Designing a nanobody against formamidopyrimidine-DNA glycosylase

The target is bacterial formamidopyrimidine-DNA glycosylase, a repair enzyme that removes oxidized purines from DNA.

Target sequence: MPELPEVEIFKRYLDATSLHQRIDDVDVRNTYILKETSARELARRLKGRRFESSRRYGKHLFVRADGELWLRLHFGMTGSLQYFKNDEQAPRYARVLFVFANNHRLAFDDQRQFGQIGLLKDVDEFLKERELGPDALDLGLGEFRKILEKHRGAVKSILMNQRIISGIGNIYADEILFRARMHPSTEIARLNDKALTKLFRATHYVLERAITARADTNQIPRSWLLPHRGKGGKCPRCGRGLKSATIGGRTAWFCPHCQKRTSRS

The site takes in the target's N-terminus, the helix bearing Glu6, Ile9, Phe10 and Tyr13, strand and loop residues around Met77 and Asp109, and the stretch from Arg214 to Lys231. The binder is a nanobody, numbered sequentially along its chain.

Starting design: QVQLQESGGGLVQAGGSLRLSCAASGSLSINSYMTWYRQAPGKQREWVATMSYGGDIEYASSVEGRFTLSRDNAKNTVYLQMNSLKPEDTAVYYCNLKQLFGSYWGQGTQVTVSS

The predicted pose of the binder on its target:
């Protein structure tokens, strides 16, 4: 379930471990997660190259190889990266390994195989083709308001729609709405400018704080909703029982006291 | 160094119940991707149940309706309540915690269901 914060942490990990190293081989142990490429093509195109930089956009991580070649990573539900020495055991669910000349490897580990690995020439063409909305952390308040004012529907559904705003999934949508004290079914067209500003500030706070909390301690604060999600969970703010509802085919968790279904404010 | 500890296994008659615990210690947090596996003698390790990072739960079809996964964040512990146990449930049960960087296994707890 990597969303924007987890993918940002994987970007920083890759940048700290795997740049500027000659790729000697690409070990493809399972092809299921390869998209629009093959094991042979992936190895052929990457051998002898170096990863030079990376770019995150929403939940996608793009890694530039020298030349006009990009690796695209999407982490699905259980995807992760592990950098390790050649004499160490590979992760149990390593699906693709990049073998570097410095006696290290970078594994894409993915238990459920919902991840994606692909090659592409141009990141911006990919973003246009997939119709991805702007990255949730790159938006200013004015842009955020303009984008959201164009849409109708439940605020949770809008936040999770990658074609409207990129990077927010089921977990952090609920966290943002908890912080903003908004019910997940709130009609987005009914939000006034003050409410949209509150939602914007909650979005940036939650996503930025999640990056720090997971990078430094691998723990989300106990004052957040996330540690209390699930049947029998209690609101960390007021102590009342959390409720669930199905919104856009996904389970939303919320506090019915703190996040009332009321009109505008 | 043990950072995940399973407990609660034992011998029980068919139709009985057990509650397994998986306690995380040190810097490990159960606010991660938690999975129970089991391994019967001479068989491959088999998936039993998963609690995702956000608290969503999935069960293997062979245990759905009989097993219930839950967590207690104050104790940093995940529980597997096993009801209506069958001889086929006899196995060593392992818990696995998947964090962003790393995968951790407990040492296992034996469950034996007699006829």
């Amino acid at each position: 379930m990597p969303e924007l914060p987890e993918v940002e942490i994987f970007k920083r990990y890759l940048d700290a471990t795997s740049l500027h190293q000659r790729i000697d081989d690409v070990d493809v142990r399972n092809t299921y997660i390869l998209k629009e490429t093959s094991a042979r093509e992936l190895a052929r195109r990457l051998k002898g190259r170096r990863f030079e930089s990376s770019r995150r956009y929403g939940k996608h991580l793009f890694v530039r190889a020298d030349g006009e070649l990009w690796l695209r990573l999407h982490f699905g539900m259980t995807g992760s990266l592990q950098y390790f020495k050649n004499d160490e055991q590979a992760p149990r669910y390593a699906r693709v390994l990049f073998v570097f000349a410095n006696n290290h490897r970078l594994a894409f580990d993915d238990q459920r195989q919902f991840g994606q690995i692909g090659l592409l020439k141009d990141v911006d063409e990919f973003l246009k083709e997939r119709e991805l909305g702007p990255d949730a952390l790159d938006l200013g308040l004015g842009e955020f308001r303009k984008i959201l004012e164009k849409h109708r529907g439940a605020v949770k559904s809008i936040l999770m729609n990658q074609r409207i705003i990129s990077g927010i999934g089921n977990i952090y949508a609920d966290e943002i709405l908890f912080r903003a004290r908004m019910h997940p079914s709130t009609e987005i067209a009914r939000l006034n400018d003050k409410a949209l500003t509150k939602l914007f500030r909650a979005t940036h706070y939650v996503l930025e704080r999640a990056i720090t909390a997971r990078a430094d301690t691998n723990q989300i604060p106990r004052s957040w909703l996330l540690p209390h999600r699930g049947k029998g969970g209690k609101c960390p703010r007021c102590g009342r029982g959390l409720k669930s509802a199905t919104i856009g085919g996904r389970t939303a968790w919320f506090c019915p006291h703190c996040q009332k279904r009321t009109s505008r404010s | 160094q043990v950072q995940l500890q399973e407990s609660g296994g034992g011998l029980v008659q068919a139709g009985g119940s057990l509650r397994l615990s998986c306690a995380a210690s040190g810097s490990l947090s159960i606010n991660s991707y938690m999975t129970w596996y089991r391994q019967a003698p001479g068989k491959q390790r088999e998936w039993v149940a998963t609690m995702s990072y956000g608290g969503d739960i999935e069960y293997a079809s062979s245990v759905e309706g009989r097993f219930t996964l839950s967590r207690d964040n104050a104790k940093n512990t995940v529980y597997l309540q096993m009801n209506s146990l069958k001889p086929e449930d006899t196995a060593v049960y392992y818990c696995n915690l998947k964090q962003l960087f790393g995968s951790y296994w407990g040492q296992g707890t034996q469950v034996t269901v007699s006829s």

At the start, binder Leu100 and Phe101 in CDR3 rest against that helix, while Lys98 pairs with target Asp109. CDR1 and CDR2 reach target Met77, Ile171, Pro227 and Arg229, and the framework adds hydrogen bonds. All structures and outcomes here are computed, not measured. Each round edits the reference, the best design so far, and is compared with it. Edits are always in the binder.

Round 1. The Y53H variant is predicted to bind about as well as the reference. In CDR2, Tyr53 lies against target Ile171, whereas the smaller histidine only grazes target Leu226. Elsewhere, binder Asp56 gains a hydrogen bond to target Asn170, and binder Trp105 meets target Tyr93. These gains may offset the lost packing. The edit is not kept.

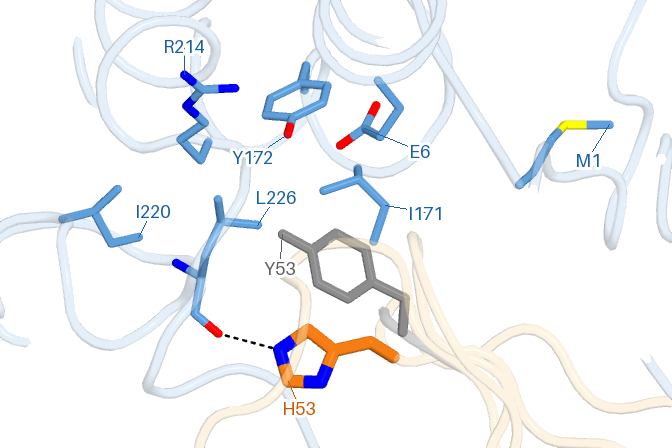
Y53H near target Ile171 and Leu226, with the old side chain gray, the new one orange and target residues blue. The close-ups each come from a single predicted structure, whose polar contacts are dashed; only those that persist from model to model count as bonds in the text.

Round 2. With G54Q, modelled binding is far weaker. Gly54 in CDR2 hydrogen-bonds through its backbone to target Arg229, and the glutamine variant cannot be placed reliably on the target. Glycine may supply a backbone shape or close approach that a longer side chain prevents. The starting design remains the reference.

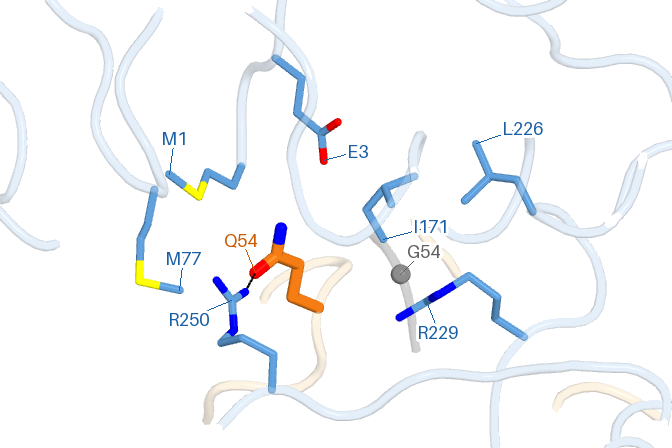
G54Q with target Leu226, Arg229 and Arg250.

Round 3. For N31L with L100K, the predicted outlook is strongly negative. Asn31 in CDR1 touches target Pro227, and Leu100 covers target Glu6, Ile9 and Phe10. One edit removes a polar amide and the other brings charge to a largely nonpolar patch. No dependable complex emerges to show which matters, and both are dropped.

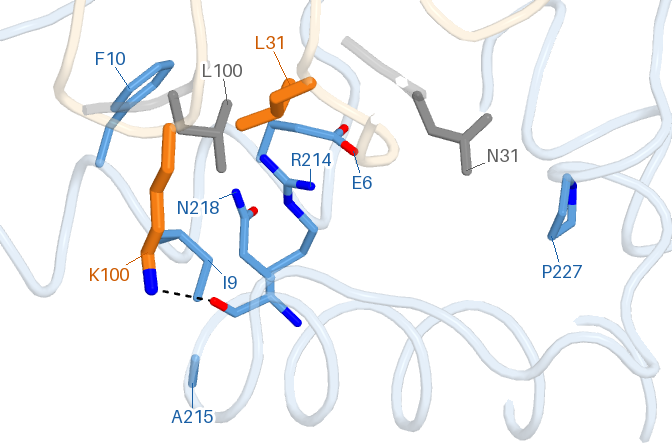
N31L and L100K with target Glu6, Ile9, Phe10 and Pro227.

Round 4. L100N is predicted to strengthen binding. Asparagine keeps leucine's contact with target Phe10 but gives up Glu6 and Ile9. Meanwhile, binder Asn31 gains target Pro2 and binder Tyr53 gains target Thr217, although binder Glu58 loses its salt bridge to target Arg112. The benefit may therefore come from how the other loops settle. This design becomes the reference.

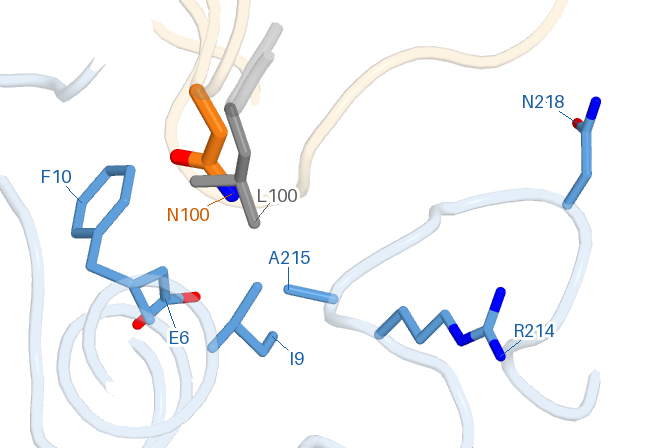
L100N beside target Glu6, Ile9 and Phe10.

Round 5. Carrying S27L and Y53W, the next variant looks like a far worse binder in the prediction. In the reference, Ser27 of CDR1 hydrogen-bonds to target Asp216, and Tyr53 sits against target Thr217 and Leu226. Leucine cannot make that bond and tryptophan needs more room, but the variant's placement is too uncertain to separate these effects. Neither edit is kept.

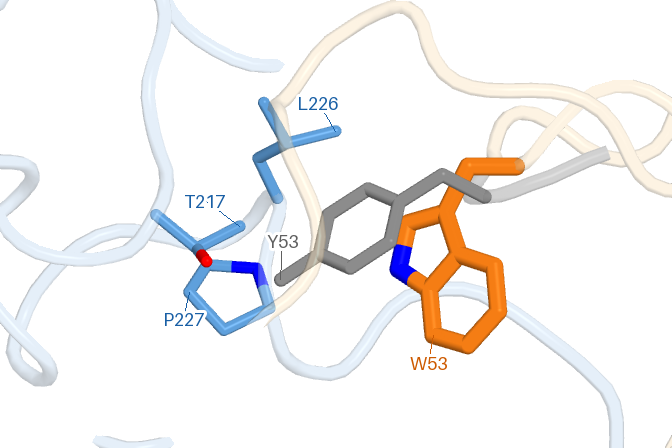
Y53W with target Thr217, Leu226 and Pro227.

Round 6. When Y33N and Y53F are made together, computed binding falls steeply. Tyr33 in CDR1 hydrogen-bonds to the backbone of target Met1 and leans on target Met77, a reach that asparagine probably lacks. Phenylalanine keeps the ring at 53 but loses the hydroxyl. With no trustworthy model of the complex, either could be responsible, and both are discarded.

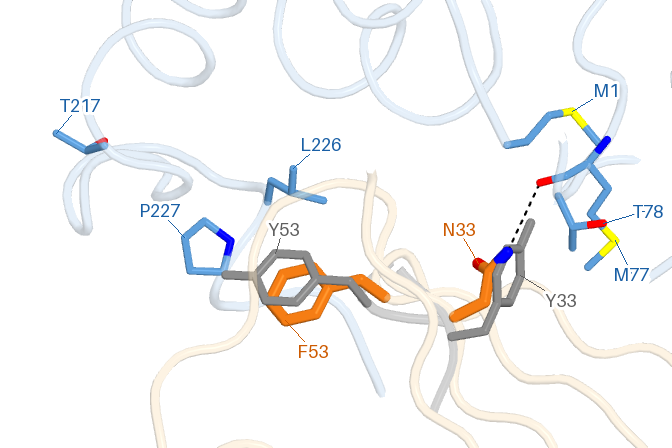
Y33N and Y53F with target Met1, Met77, Thr217 and Leu226.

Round 7. The predicted outlook for I30S with Y53F is very poor. Ile30 in CDR1 nestles among target Tyr172, Ala215, Ile220 and Leu226, and forms a backbone-to-backbone hydrogen bond with Ala215. Serine would leave much of this hydrophobic space empty. However, the binder finds no clear position and Y53F is again present, so I30S cannot take the blame alone. The reference stands.

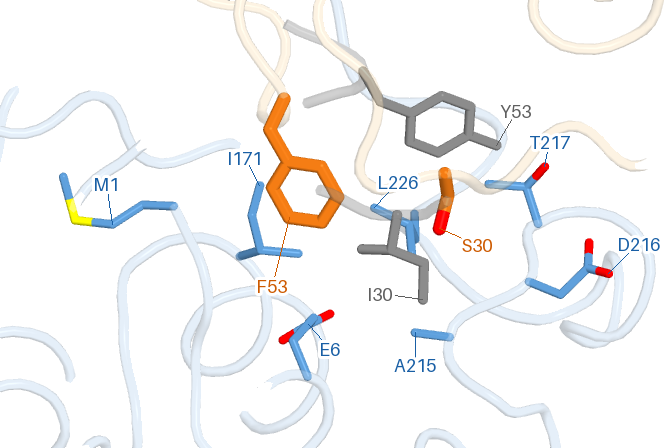
I30S and Y53F, laid onto the earlier design's pose, near target Ala215, Thr217 and Leu226.

Round 8. N31S greatly weakens predicted binding. Asn31 hydrogen-bonds to the backbone of target Met1 and fits against Met1, Pro2 and Glu6, while serine retains only Glu6. Binder Tyr33 also loses its bond to Met1, and the return of the salt bridge from binder Glu58 to target Arg112 does not compensate. Serine seems too short to hold the target's N-terminus, and is not kept.

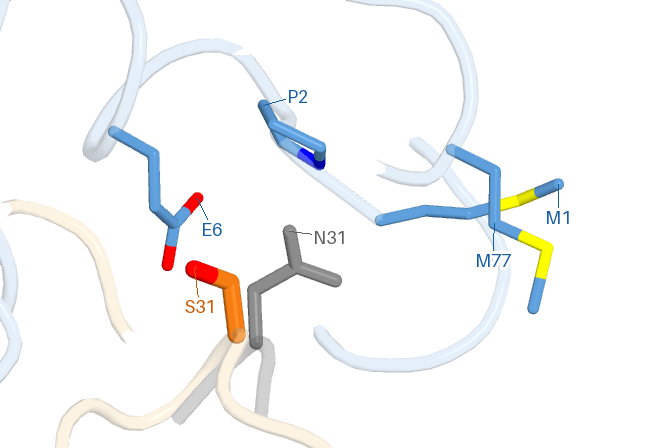
N31S beside target Met1, Pro2 and Glu6.

Round 9. The N31Y variant is expected to be a much poorer binder. A large ring replaces the amide that bonds to target Met1, and no reliable arrangement is found. Read with the serine result, this suggests that position 31 needs a polar group of just the right reach. Asn31 stays.

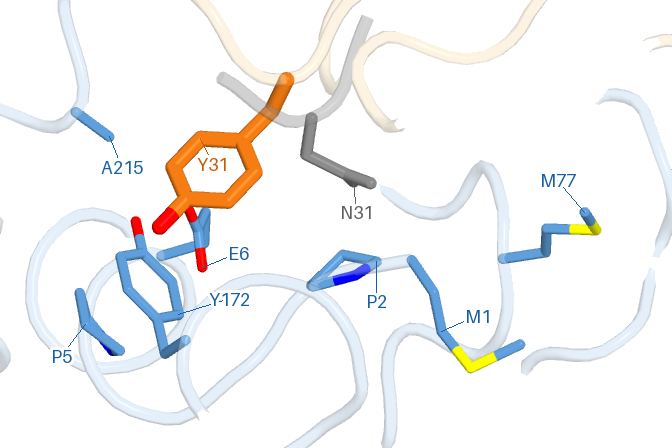
N31Y, laid onto the earlier design's pose, near target Met1, Pro2 and Glu6.

Round 10. With Y53I and N100G, modelled binding is far below that of the reference. Isoleucine replaces the flat ring facing target Thr217 and Leu226, while glycine removes the side chain touching target Phe10 and may loosen CDR3. The resulting complex is too uncertain to apportion the loss. Both edits are dropped.

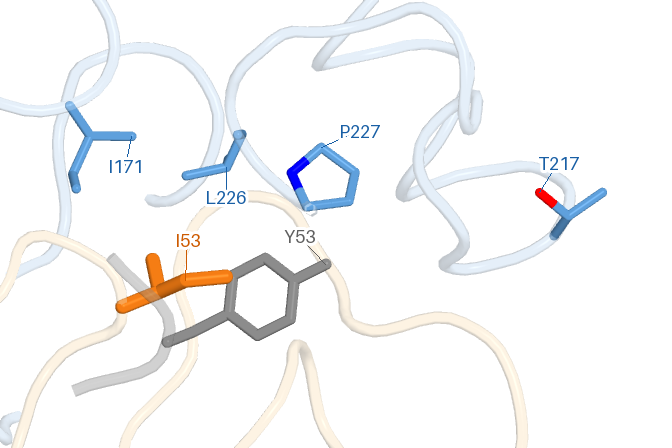
Y53I with target Ile171, Thr217, Leu226 and Pro227.

Round 11. For Y53R, the predicted effect is strongly unfavorable. Where tyrosine fits against target Thr217 and Leu226, arginine only brushes these residues, Ile171 and Arg229. Binder Asn31 also loses target Pro2. New links do not make up for it: binder Asp56 to target Arg250, Tyr33 to the target's Met77 backbone, and Tyr37 to target Tyr93. A flexible cation probably suits this partly nonpolar surface less than a ring does, and Tyr53 stays.

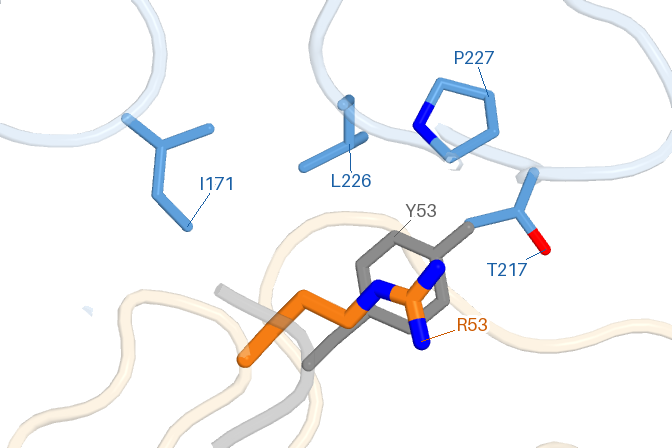
Y53R with target Ile171, Thr217 and Leu226.

Round 12. Together, S29H and I57E strengthen predicted binding. Ser29 in CDR1 only skims target Ala215 and Thr217, whereas histidine settles against Ala215. Ile57 in CDR2 has no lasting contact, and glutamate just reaches target Lys231. Neighboring binder Asp56 gains a salt bridge to target Arg229. Both fuller packing and added negative charge near basic residues are plausible causes, but neither edit is tested alone. The pair joins L100N in the new reference.

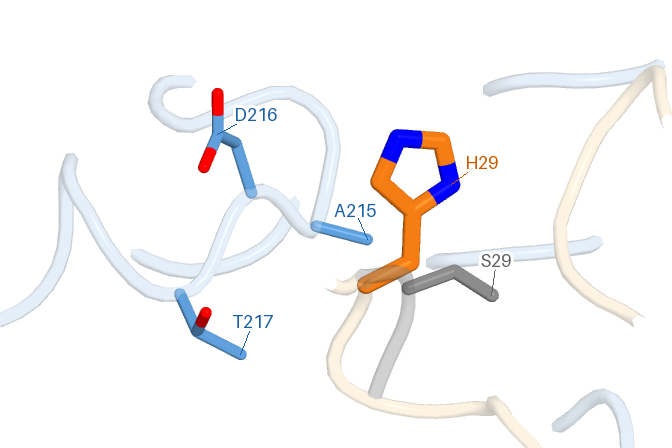
S29H beside target Ala215, Asp216 and Thr217.

Round 13. Made on this reference, N31S is predicted to give a worse binder. Serine touches target Met1 and Glu6 but lacks asparagine's hydrogen bond to Met1 and its contact with Pro2. Binder His29 also leaves target Ala215. The penalty is milder than in round 8, yet again suggests that the amide steadies CDR1. The edit is dropped.

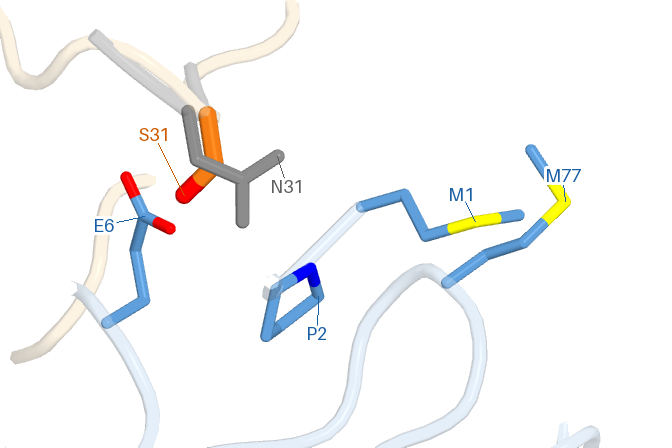
N31S with target Met1, Pro2, Glu6 and Met77.

Round 14. With N100K, computed binding is much weaker. Lysine keeps asparagine's contact with target Phe10, adds Ile9 and hydrogen-bonds to the backbone of target Arg214. It also brings its positive charge close to that arginine's. Repulsion probably outweighs the added contacts, so Asn100 stays.

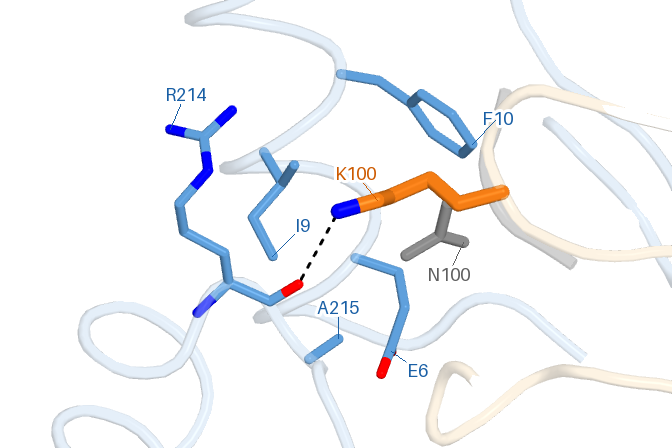
N100K with target Ile9, Phe10 and Arg214.

Round 15. For N100L, the predicted outlook is about neutral. The restored leucine extends from target Phe10 to Glu6 and Ile9, and its backbone hydrogen-bonds to target Ser80. However, binder His29 loses target Ala215, and binder Asn31 loses its bond to target Met1. Gains in CDR3 seem to be paid for in CDR1, and the advantage of asparagine in round 4 appears to depend on the surrounding sequence. The reference is unchanged.

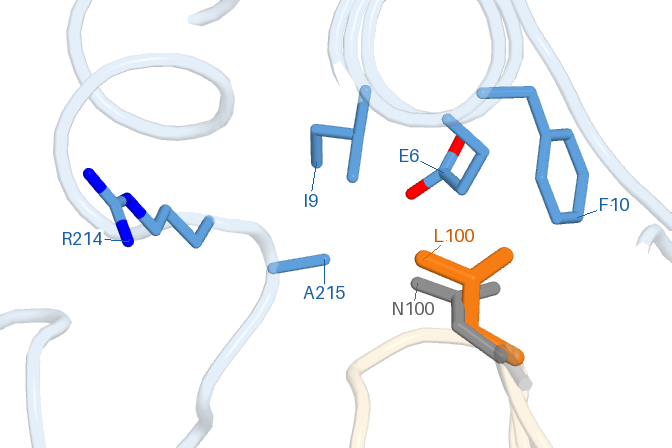
N100L beside target Glu6, Ile9 and Phe10.

Round 16. L28H sharply weakens modelled binding. Both leucine and histidine at this CDR1 position hydrogen-bond to target Thr217 through their backbone, so the local contacts do not explain the result. Elsewhere, binder Ser27 loses its bond to target Asp216, and framework Arg71 loses its bond to the backbone of target Arg229. Leucine may help shape the loop, and it is retained.

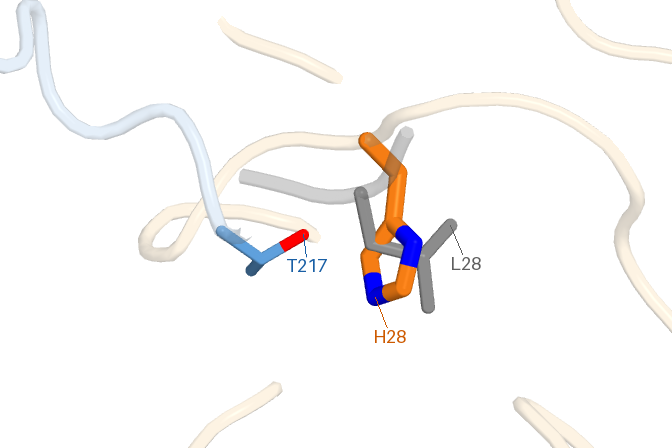
L28H beside target Thr217.

Round 17. The variant with F101Y and G102P is predicted to be a far worse binder. In CDR3, Phe101 lies against target Ile9, Phe10 and Tyr13, and its backbone bonds to target Gln82, which Gly102 lightly touches. Tyrosine adds a hydroxyl at a hydrophobic patch, and proline restricts the backbone. No convincing complex forms to distinguish these explanations, and neither edit is kept.

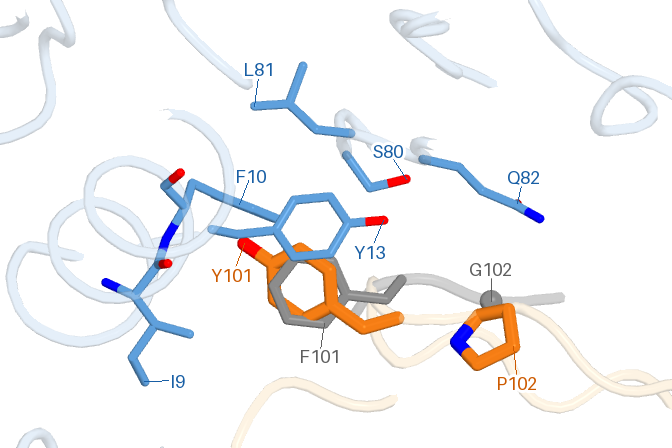
F101Y and G102P with target Ile9, Phe10, Tyr13 and Gln82.

The best design overall is that of round 12, carrying S29H, I57E and L100N. It is predicted to bind far better than the start, with a confidently modelled interface.

Final design: QVQLQESGGGLVQAGGSLRLSCAASGSLHINSYMTWYRQAPGKQREWVATMSYGGDEEYASSVEGRFTLSRDNAKNTVYLQMNSLKPEDTAVYYCNLKQNFGSYWGQGTQVTVSS

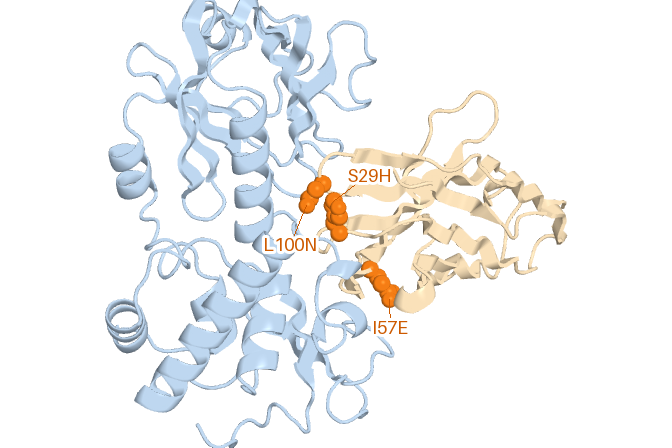
The final complex, with the target pale blue, the binder pale orange and the side chains that differ from the start as orange spheres.

The predictions favor a closely fitted CDR1. Binder Ser27 bonds to target Asp216, Leu28 holds Thr217 through its backbone, His29 covers Ala215, and hydrophobic Ile30 sits among Tyr172, Ile220 and Leu226. Binder Asn31 and Tyr33 hydrogen-bond to the target's N-terminal residue, with asparagine preferred over both serine and tyrosine at 31.

In CDR2, they favor a ring at 53, glycine at 54 and acidic residues facing the target's basic ones, including Asp56 at Arg229 and Glu58 at Arg112. In CDR3, the preferred design has Lys98 paired with target Asp109, uncharged asparagine or leucine at 100, and Phe101 against the nonpolar helix face. Framework Arg71 and Asn73 bond to the target backbone. Support for the side chains at 27, 29, 30, 33, 57 and 101 rests on contacts and paired edits, and positions 56, 58, 71, 73 and 98 are never varied.

The changes to avoid, by these predictions, are positive charge at 53 or 100, glutamine at 54, histidine at 28, and edits that loosen the hold of CDR1 on the target's N-terminus.